# Reading a nanobody interface, swap by swap

The design is a 124-residue nanobody, and its target is a flavin reductase from Micromonospora coxensis, possibly just one domain of it.

Target sequence: MVSGHLPRRPSWACRGCAEPWPCPAYRRRLRPAQQPLAVVVLTTQAVDAIRDLAEPPERVLRRFLWFTPLTEADCLAVLRSTGHA

Starting nanobody: QVQLQESGGGLVQAGDSLRLSCAASGRTDDTLFMGWFRQAPGKEREFVAGILFFSGSTHYADFVKGRFTISRDNVKNTVYLQMNSLKPEDTAVYYCAAISSAKGSDDENYFDYWGQGTQVTVSS

Backbone model:
């Protein structure tokens, strides 16, 4: 658990630092061993954030996942599952 | 409103294989992810493996790479964890967990549903 750095809905700002989630402190502390779980969590958060934010879905996905090893194919699959291409 | 039931745990010897099952029931339409965690005595619960439902992609903790395989039976709403080449270090309670798309959720814990766990014991 990363103390004090969690997203706040519906704004998706970090509760601890107010930066856009995933915040820089969260990203800096993410160790390689945590990446498989982090990818899962961030991807499901992105699905929720697409519903909450008035932004293009691909921009939301990029914001949440750009620093992860998720492939372009995985990102496209997320867009298709949410009704966005 | 999702219930998760694990099965398939037991006592095996090092080098053996075991298959865990997690059956989901209830309102499963919104499920985004199902997977497995484990917790050994005196240790924190740790991620093992999971599958994202919308893409079918599988995700594994580094410590289980190559030994465990996760799969899903789309007809039965069941996720399986095939555990090969088991080691005493794999001894733990294994928990099934799920994430669903929850409207308005203020989720400090992103895993909305948990099973009760199934014990896996690997003797040397």
């Amino acid at each position: 658990m990363v103390s004090g750095h969690l997203p706040r809905r519906p704004s998706w700002a970090c509760r601890g630092c107010a930066e856009p989630w995933p915040c820089p402190a969260y990203r800096r502390r993410l160790r390689p061993a945590q990446q498989p779980l982090a990818v899962v969590v961030l991807t499901t958060q992105a699905v929720d954030a697409i519903r909450d934010l008035a932004e293009p879905p691909e921009r939301v996905l990029r914001r949440f996942l750009w620093f992860t090893p998720l492939t372009e194919a995985d990102c496209l699959a997320v867009l298709r599952s949410t009704g966005h291409a | 409103q999702v219930q998760l039931q694990e099965s398939g745990g037991g006592l095996v010897q090092a080098g053996d294989s075991l298959r865990l099952s997690c059956a989901a029931s209830g309102r499963t339409d919104d499920t985004l992810f199902m997977g497995w965690f484990r917790q050994a005595p005196g240790k924190e619960r740790e991620f093992v493996a999971g599958i994202l439902f919308f893409s079918g992609s599988t995700h594994y903790a580094d410590f289980v790479k190559g030994r465990f395989t996760i799969s899903r039976d789309n007809v039965k709403n069941t996720v399986y964890l095939q555990m090969n080449s088991l080691k005493p270090e794999d001894t733990a309670v294994y928990y099934c967990a799920a994430i669903s798309s929850a409207k308005g959720s203020d989720d400090e814990n992103y895993f909305d549903y948990w099973g009760q766990g199934t014990q896996v014991t690997v003797s040397s």

Numbering runs sequentially along each chain, with no antibody scheme. All structures and outcomes here are computational predictions, not measurements.

The nanobody starts out against a largely helical surface. Its framework residues F37 and F47 and its CDR3 residue F111 gather around target L37. Binder F33 and H59 cover target V40, binder L32 and I99 meet target T44, and binder F54 reaches target T43, A77, V78 and S81. CDR3 adds polar links to target R9, R15, D48 and R51. Each candidate is built on, and compared with, the best design so far: the incumbent.

1. Q: Is the nanobody predicted to bind better with L32H in CDR1? A: Yes, better. The leucine rests against target T44, while the histidine only grazes T44 and V47. A more polar side chain may suit this spot, though the lighter contact doesn't explain the gain. H32 is carried forward.

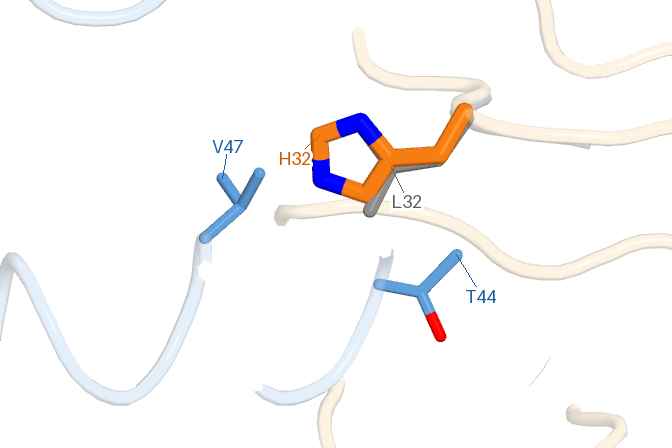
L32H near target T44 and V47, with the old side chain gray, the new one orange and target residues blue. In every panel, a dashed line is a polar contact in that particular model; only those that persist from model to model count as bonds in the text.

2. Q: Is F33L in CDR1 expected to harm or help the complex? A: Harm it. Ring and leucine both lean on target V40, so the contacts offer no clear reason for the drop. F33 stays.

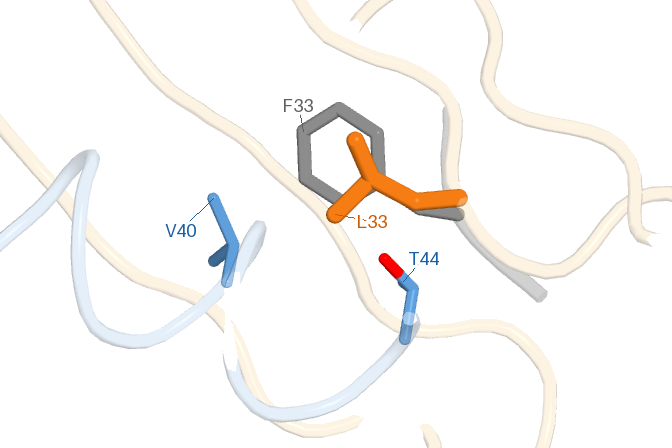
F33L beside target V40 and T44.

3. Q: Is H59D in CDR2 likely to make the binder stickier? A: No, likely far less sticky. The histidine lies against target V40, and with aspartate the model cannot place the nanobody reliably. Burying a charge against a valine is probably costly. The incumbent stands.

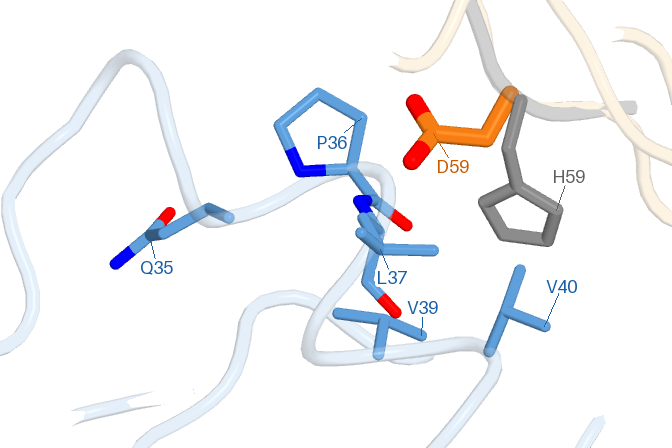
H59D, laid onto the earlier design's pose, with target P36, L37, V39 and V40.

4. Q: Will F54W in CDR2 let the modelled binder engage more strongly? A: No, less strongly. Tryptophan touches the same target residues as phenylalanine: T43, T44, V47, V78 and S81. The larger ring finds no new partner and may fit the space less comfortably. F54 stays.

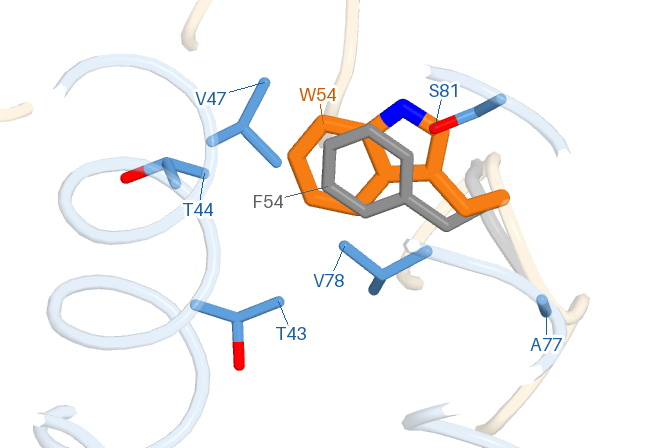
F54W among target T43, T44, V47, V78 and S81.

5. Q: Following S55I in CDR2, how does predicted binding compare with the incumbent's? A: It is better. Serine only brushes target D74 and A77, whereas isoleucine settles onto A77 and V78, plausibly covering nonpolar surface that serine leaves open. Next door, binder F54 gains a backbone hydrogen bond to target S81 and a contact with T82. I55 joins H32 in the incumbent.

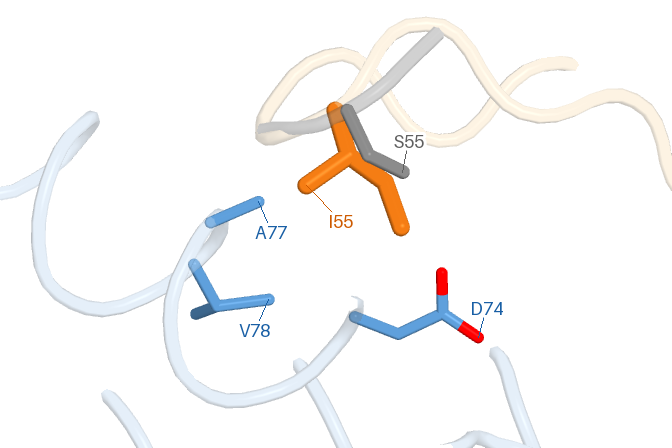
S55I beside target D74, A77 and V78.

6. Q: Is binding predicted to improve with L52Y and I55A together in CDR2? A: No, it is far worse. In the incumbent, L52 sits on target V40 and T43, and I55 on target A77 and V78. The candidate has no dependable pose. Tyrosine may crowd one site while alanine underfills the other, but their effects can't be separated. Neither is kept.

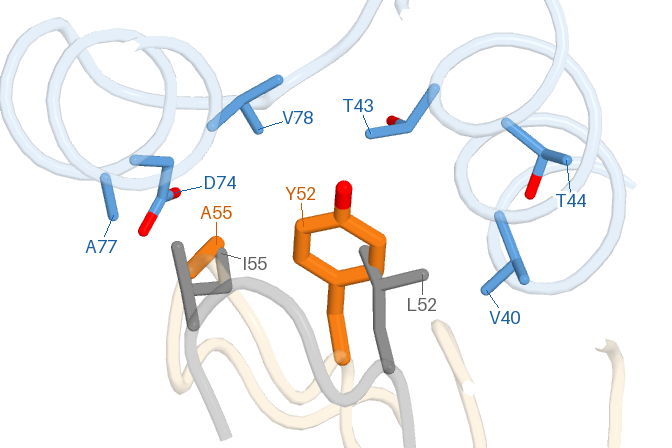
L52Y and I55A with target V40, T43, A77 and V78.

7. Q: Is D106E in CDR3 harmful or helpful in the model? A: Neither; it is roughly neutral. Aspartate forms a salt bridge with target R15, which the longer glutamate hardly reaches. That the bridge can fade at so little cost suggests it contributes little. The incumbent keeps D106.

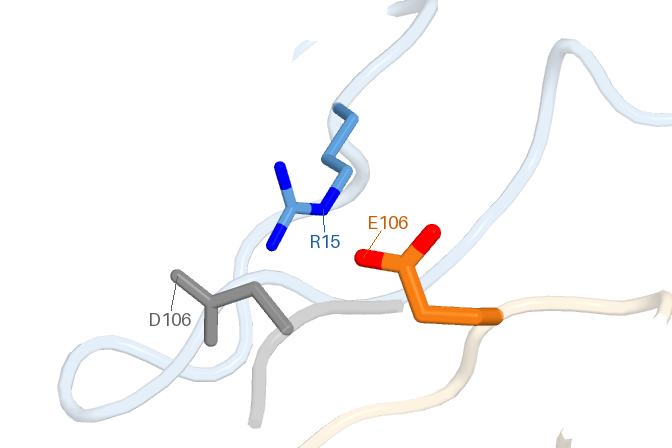
D106E near target R15, with the old binder laid onto the new pose.

8. Q: Is F33I in CDR1 likely to make the nanobody stickier? A: No, likely much less sticky. Isoleucine keeps target V40 and adds T44, and binder H59 picks up target P36 and V39. Binder F54, however, loses target T44 and T82. The swap may disturb how the neighboring loop sits, though these trades don't explain so large a drop. It is discarded.

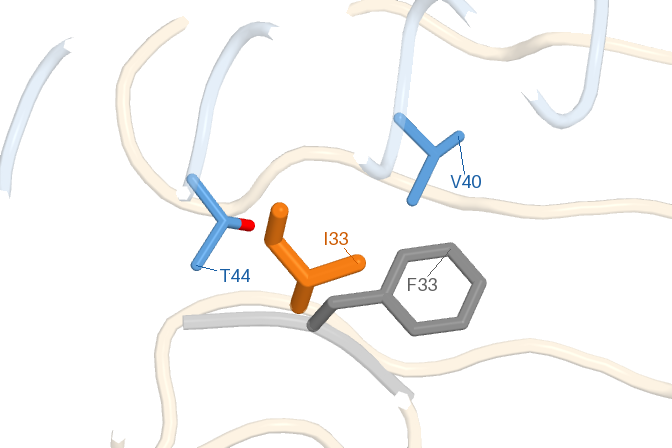
F33I beside target V40 and T44.

9. Q: Will I99T in CDR3 give stronger predicted engagement? A: No, weaker. Isoleucine presses against target T44, while the shorter, more polar threonine holds no consistent contact. Binder I55, H59 and A102 gain contacts with target D74, V39 and T44 respectively, but these apparently don't replace the lost nonpolar bulk. I99 stays.

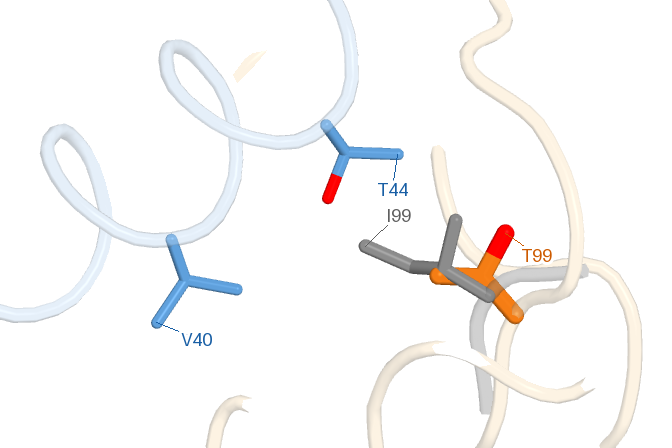
I99T near target V40 and T44.

10. Q: Following T31I and F33V in CDR1, how does the candidate compare in computed binding? A: It binds better than the incumbent. Binder position 31 has no lasting target contact either way, and V33 sits on target V40 as the ring did. Binder H59 gains target P36 and V39, and binder I55 gains target D74, while binder F54 gives up its backbone hydrogen bond to target S81. Valine might let the neighboring residues settle closer, but neither swap is tested alone, so the credit belongs to the pair. Both are carried forward.

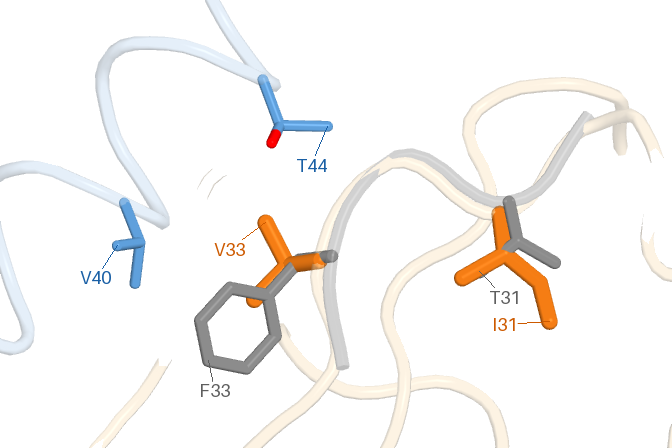
F33V and T31I, with target V40 and T44.

11. Q: Does the model favor binding with F54L in CDR2? A: No, it predicts worse binding. The ring spans target T43, V47, V78 and T82, whereas leucine meets only S81. Binder L52 also slips off target V40. Leucine is hydrophobic too, but seems too small to bridge these two stretches of helix. F54 remains.

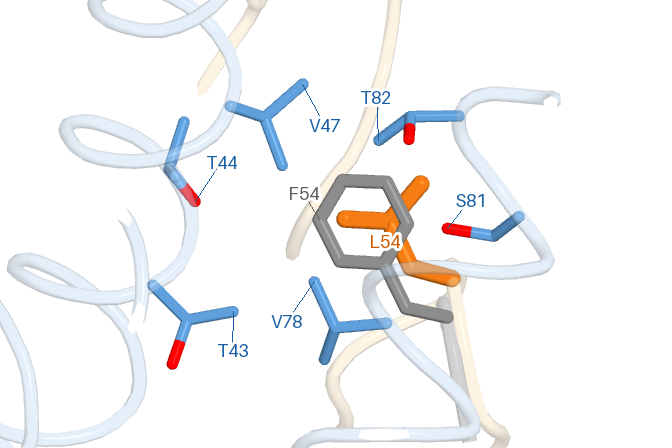
F54L among target T43, V47, V78, S81 and T82.

12. Q: Are S101T and Y110L in CDR3 expected to harm or help? A: Together they harm. In the incumbent, S101 only skims target D48 and R51, and threonine skims just D48. Leucine keeps the tyrosine's contact with target V41, but binder I99 loses its own contact there. Looser packing around V41 may be the cost, though neither swap can be singled out. Both are dropped.

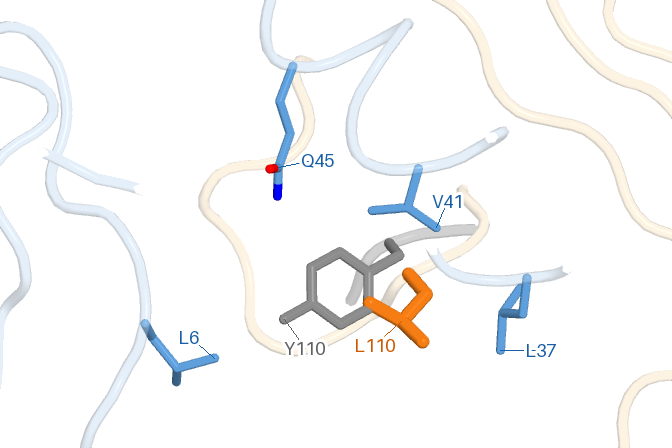
Y110L with target L37, V41 and Q45.

13. Q: Is S101R in CDR3 likely to make the binder stickier? A: No, likely less sticky. Serine sits lightly by target D48 and R51. Arginine could in principle pair with D48, but it lands near the positive R51, where repulsion is plausible. Binder L52, F54 and I99 also lose target V40, V78 and V41 respectively. S101 stays.

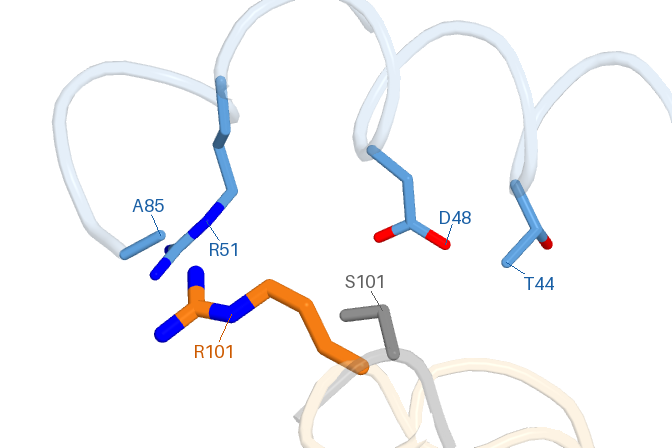
S101R near target D48 and R51.

14. Q: Will I55P in CDR2 let the nanobody engage more strongly in the model? A: No, far less strongly. Of isoleucine's target partners, D74, A77 and V78, proline keeps only D74. Binder F54 gains target S81 but loses T43, V47 and V78. Proline constrains the backbone, so it may reshape the loop and pull that ring out of place. The incumbent holds.

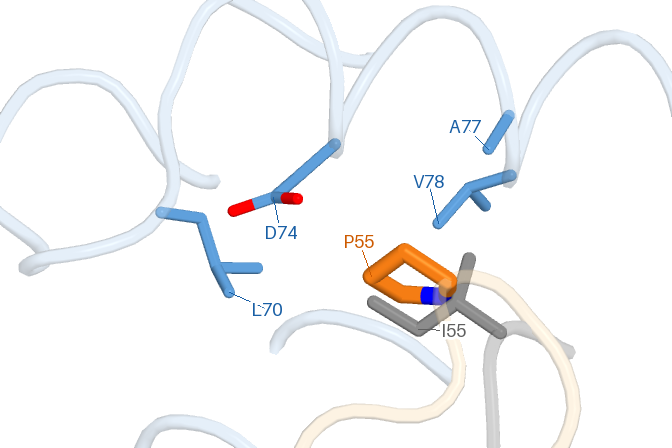
I55P beside target D74, A77 and V78.

15. Q: Following V33E in CDR1, how does predicted binding compare? A: It is far worse than the incumbent's. Valine makes a nonpolar contact with target V40, and with glutamate no trustworthy pose emerges. As with H59D, the likely trouble is a negative charge facing that valine. V33 is retained.

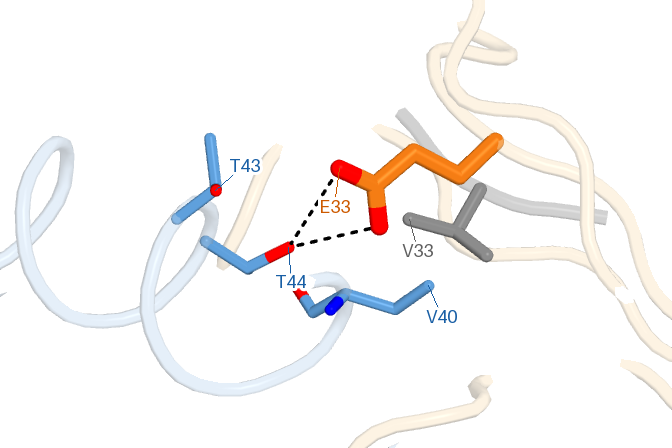
V33E with target V40, T43 and T44.

16. Q: Is the nanobody expected to bind better with I55F in CDR2? A: No, much worse. Phenylalanine still reaches target A77 and V78 but not D74, and binder F54 loses target T43, V78 and T82. A second ring seems to displace the first, so hydrophobicity alone is not enough here. I55 stays.

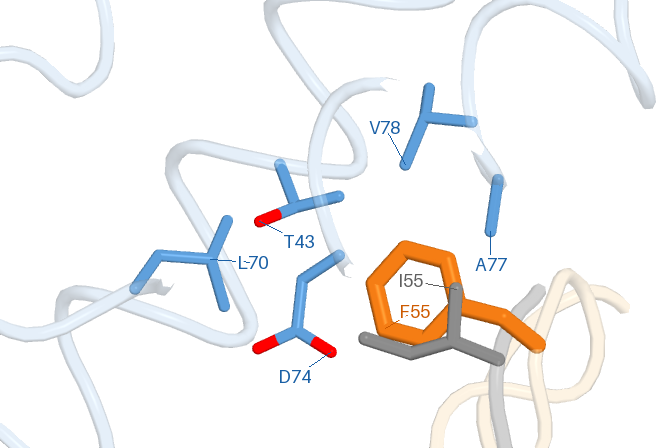
I55F near target T43, D74, A77 and V78.

17. Q: Are D107G and Y110L in CDR3 predicted to be harmful or helpful? A: Harmful, as a pair. D107 has no stable target contact, and glycine just grazes target L6. L110 keeps target V41 and adds Q45, while binder S105 gains hydrogen bonds to target Q45 and D48. Yet binder I99 again loses target V41. Both candidates carrying Y110L share that loss, which casts suspicion on the swap without isolating it. Neither change is kept.

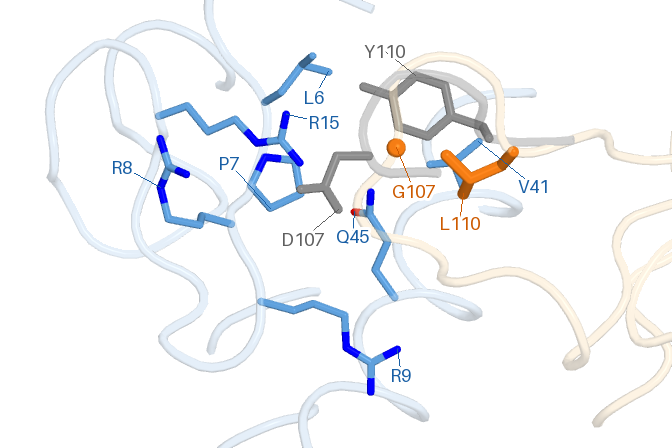
Y110L and D107G with target L6, R15, V41 and Q45.

18. Q: Is F111D in CDR3 likely to make the binder stickier? A: No, likely far less sticky. F111 helps the framework's aromatic rings enclose target L37, and with aspartate the model finds no convincing placement. Trading a ring for a charge probably breaks up this oily cluster. F111 stays.

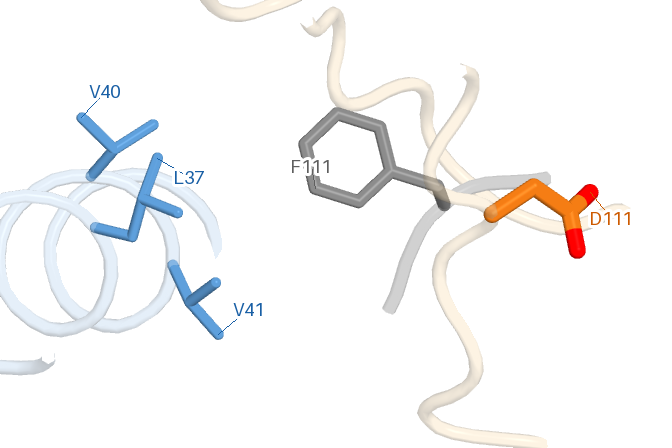
F111D with target L37, V40 and V41.

19. Q: Will F54N in CDR2 strengthen the predicted engagement? A: No, it weakens it. Asparagine touches and hydrogen-bonds to target S81, but gives up the ring's hold on T43, V47, V78 and T82. Binder I55 loses target D74 as well. The new polar link apparently can't repay that broad packing. The incumbent is unchanged.

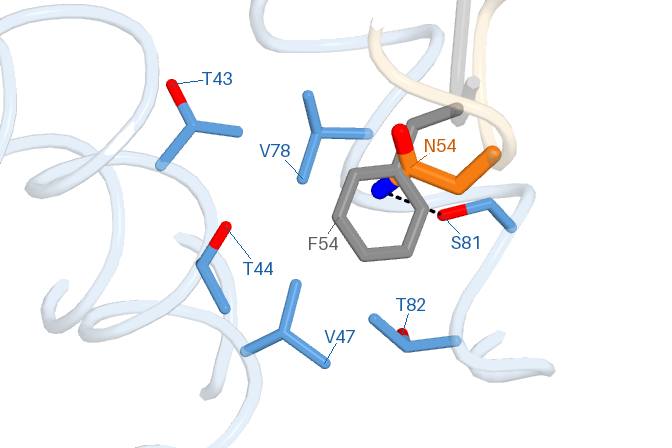
F54N among target T43, V47, V78, S81 and T82.

The best design overall is candidate 10, carrying T31I, L32H, F33V and S55I. It is predicted to bind far better than the starting nanobody, with a confidently modelled interface.

Final nanobody: QVQLQESGGGLVQAGDSLRLSCAASGRTDDIHVMGWFRQAPGKEREFVAGILFFIGSTHYADFVKGRFTISRDNVKNTVYLQMNSLKPEDTAVYYCAAISSAKGSDDENYFDYWGQGTQVTVSS

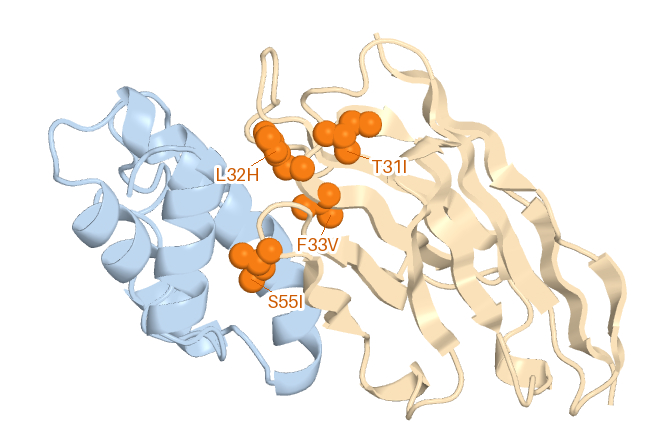
The whole final complex, with the target pale blue, the binder pale orange and side chains that differ from the start as orange spheres.

So what does this target want? The predictions favor closely fitted, mostly nonpolar side chains over its helices. Target L37 takes the aromatic cluster of binder F37, F47 and F111. Target V40 takes the uncharged V33, L52 and H59, while target V41 takes I99 and Y110, with I99 also covering target T44. In CDR2, phenylalanine at 54 bridges target T43 and V47 to V78 and T82, outdoing larger, smaller and polar replacements. Beside it, isoleucine at 55 suits target A77 and V78 better than serine, proline or phenylalanine.

In CDR1, the predictions favor histidine over leucine at 32, and valine at 33 in company with I31. Leucine and isoleucine at 33 both trail phenylalanine, so there is no simple size rule. They argue against acidic residues at binder positions 33, 59 and 111, threonine at 99, and arginine at 101 beside target R51. Above all, they disfavor changes that unseat the packing of binder F54 and I99, even when new contacts appear elsewhere.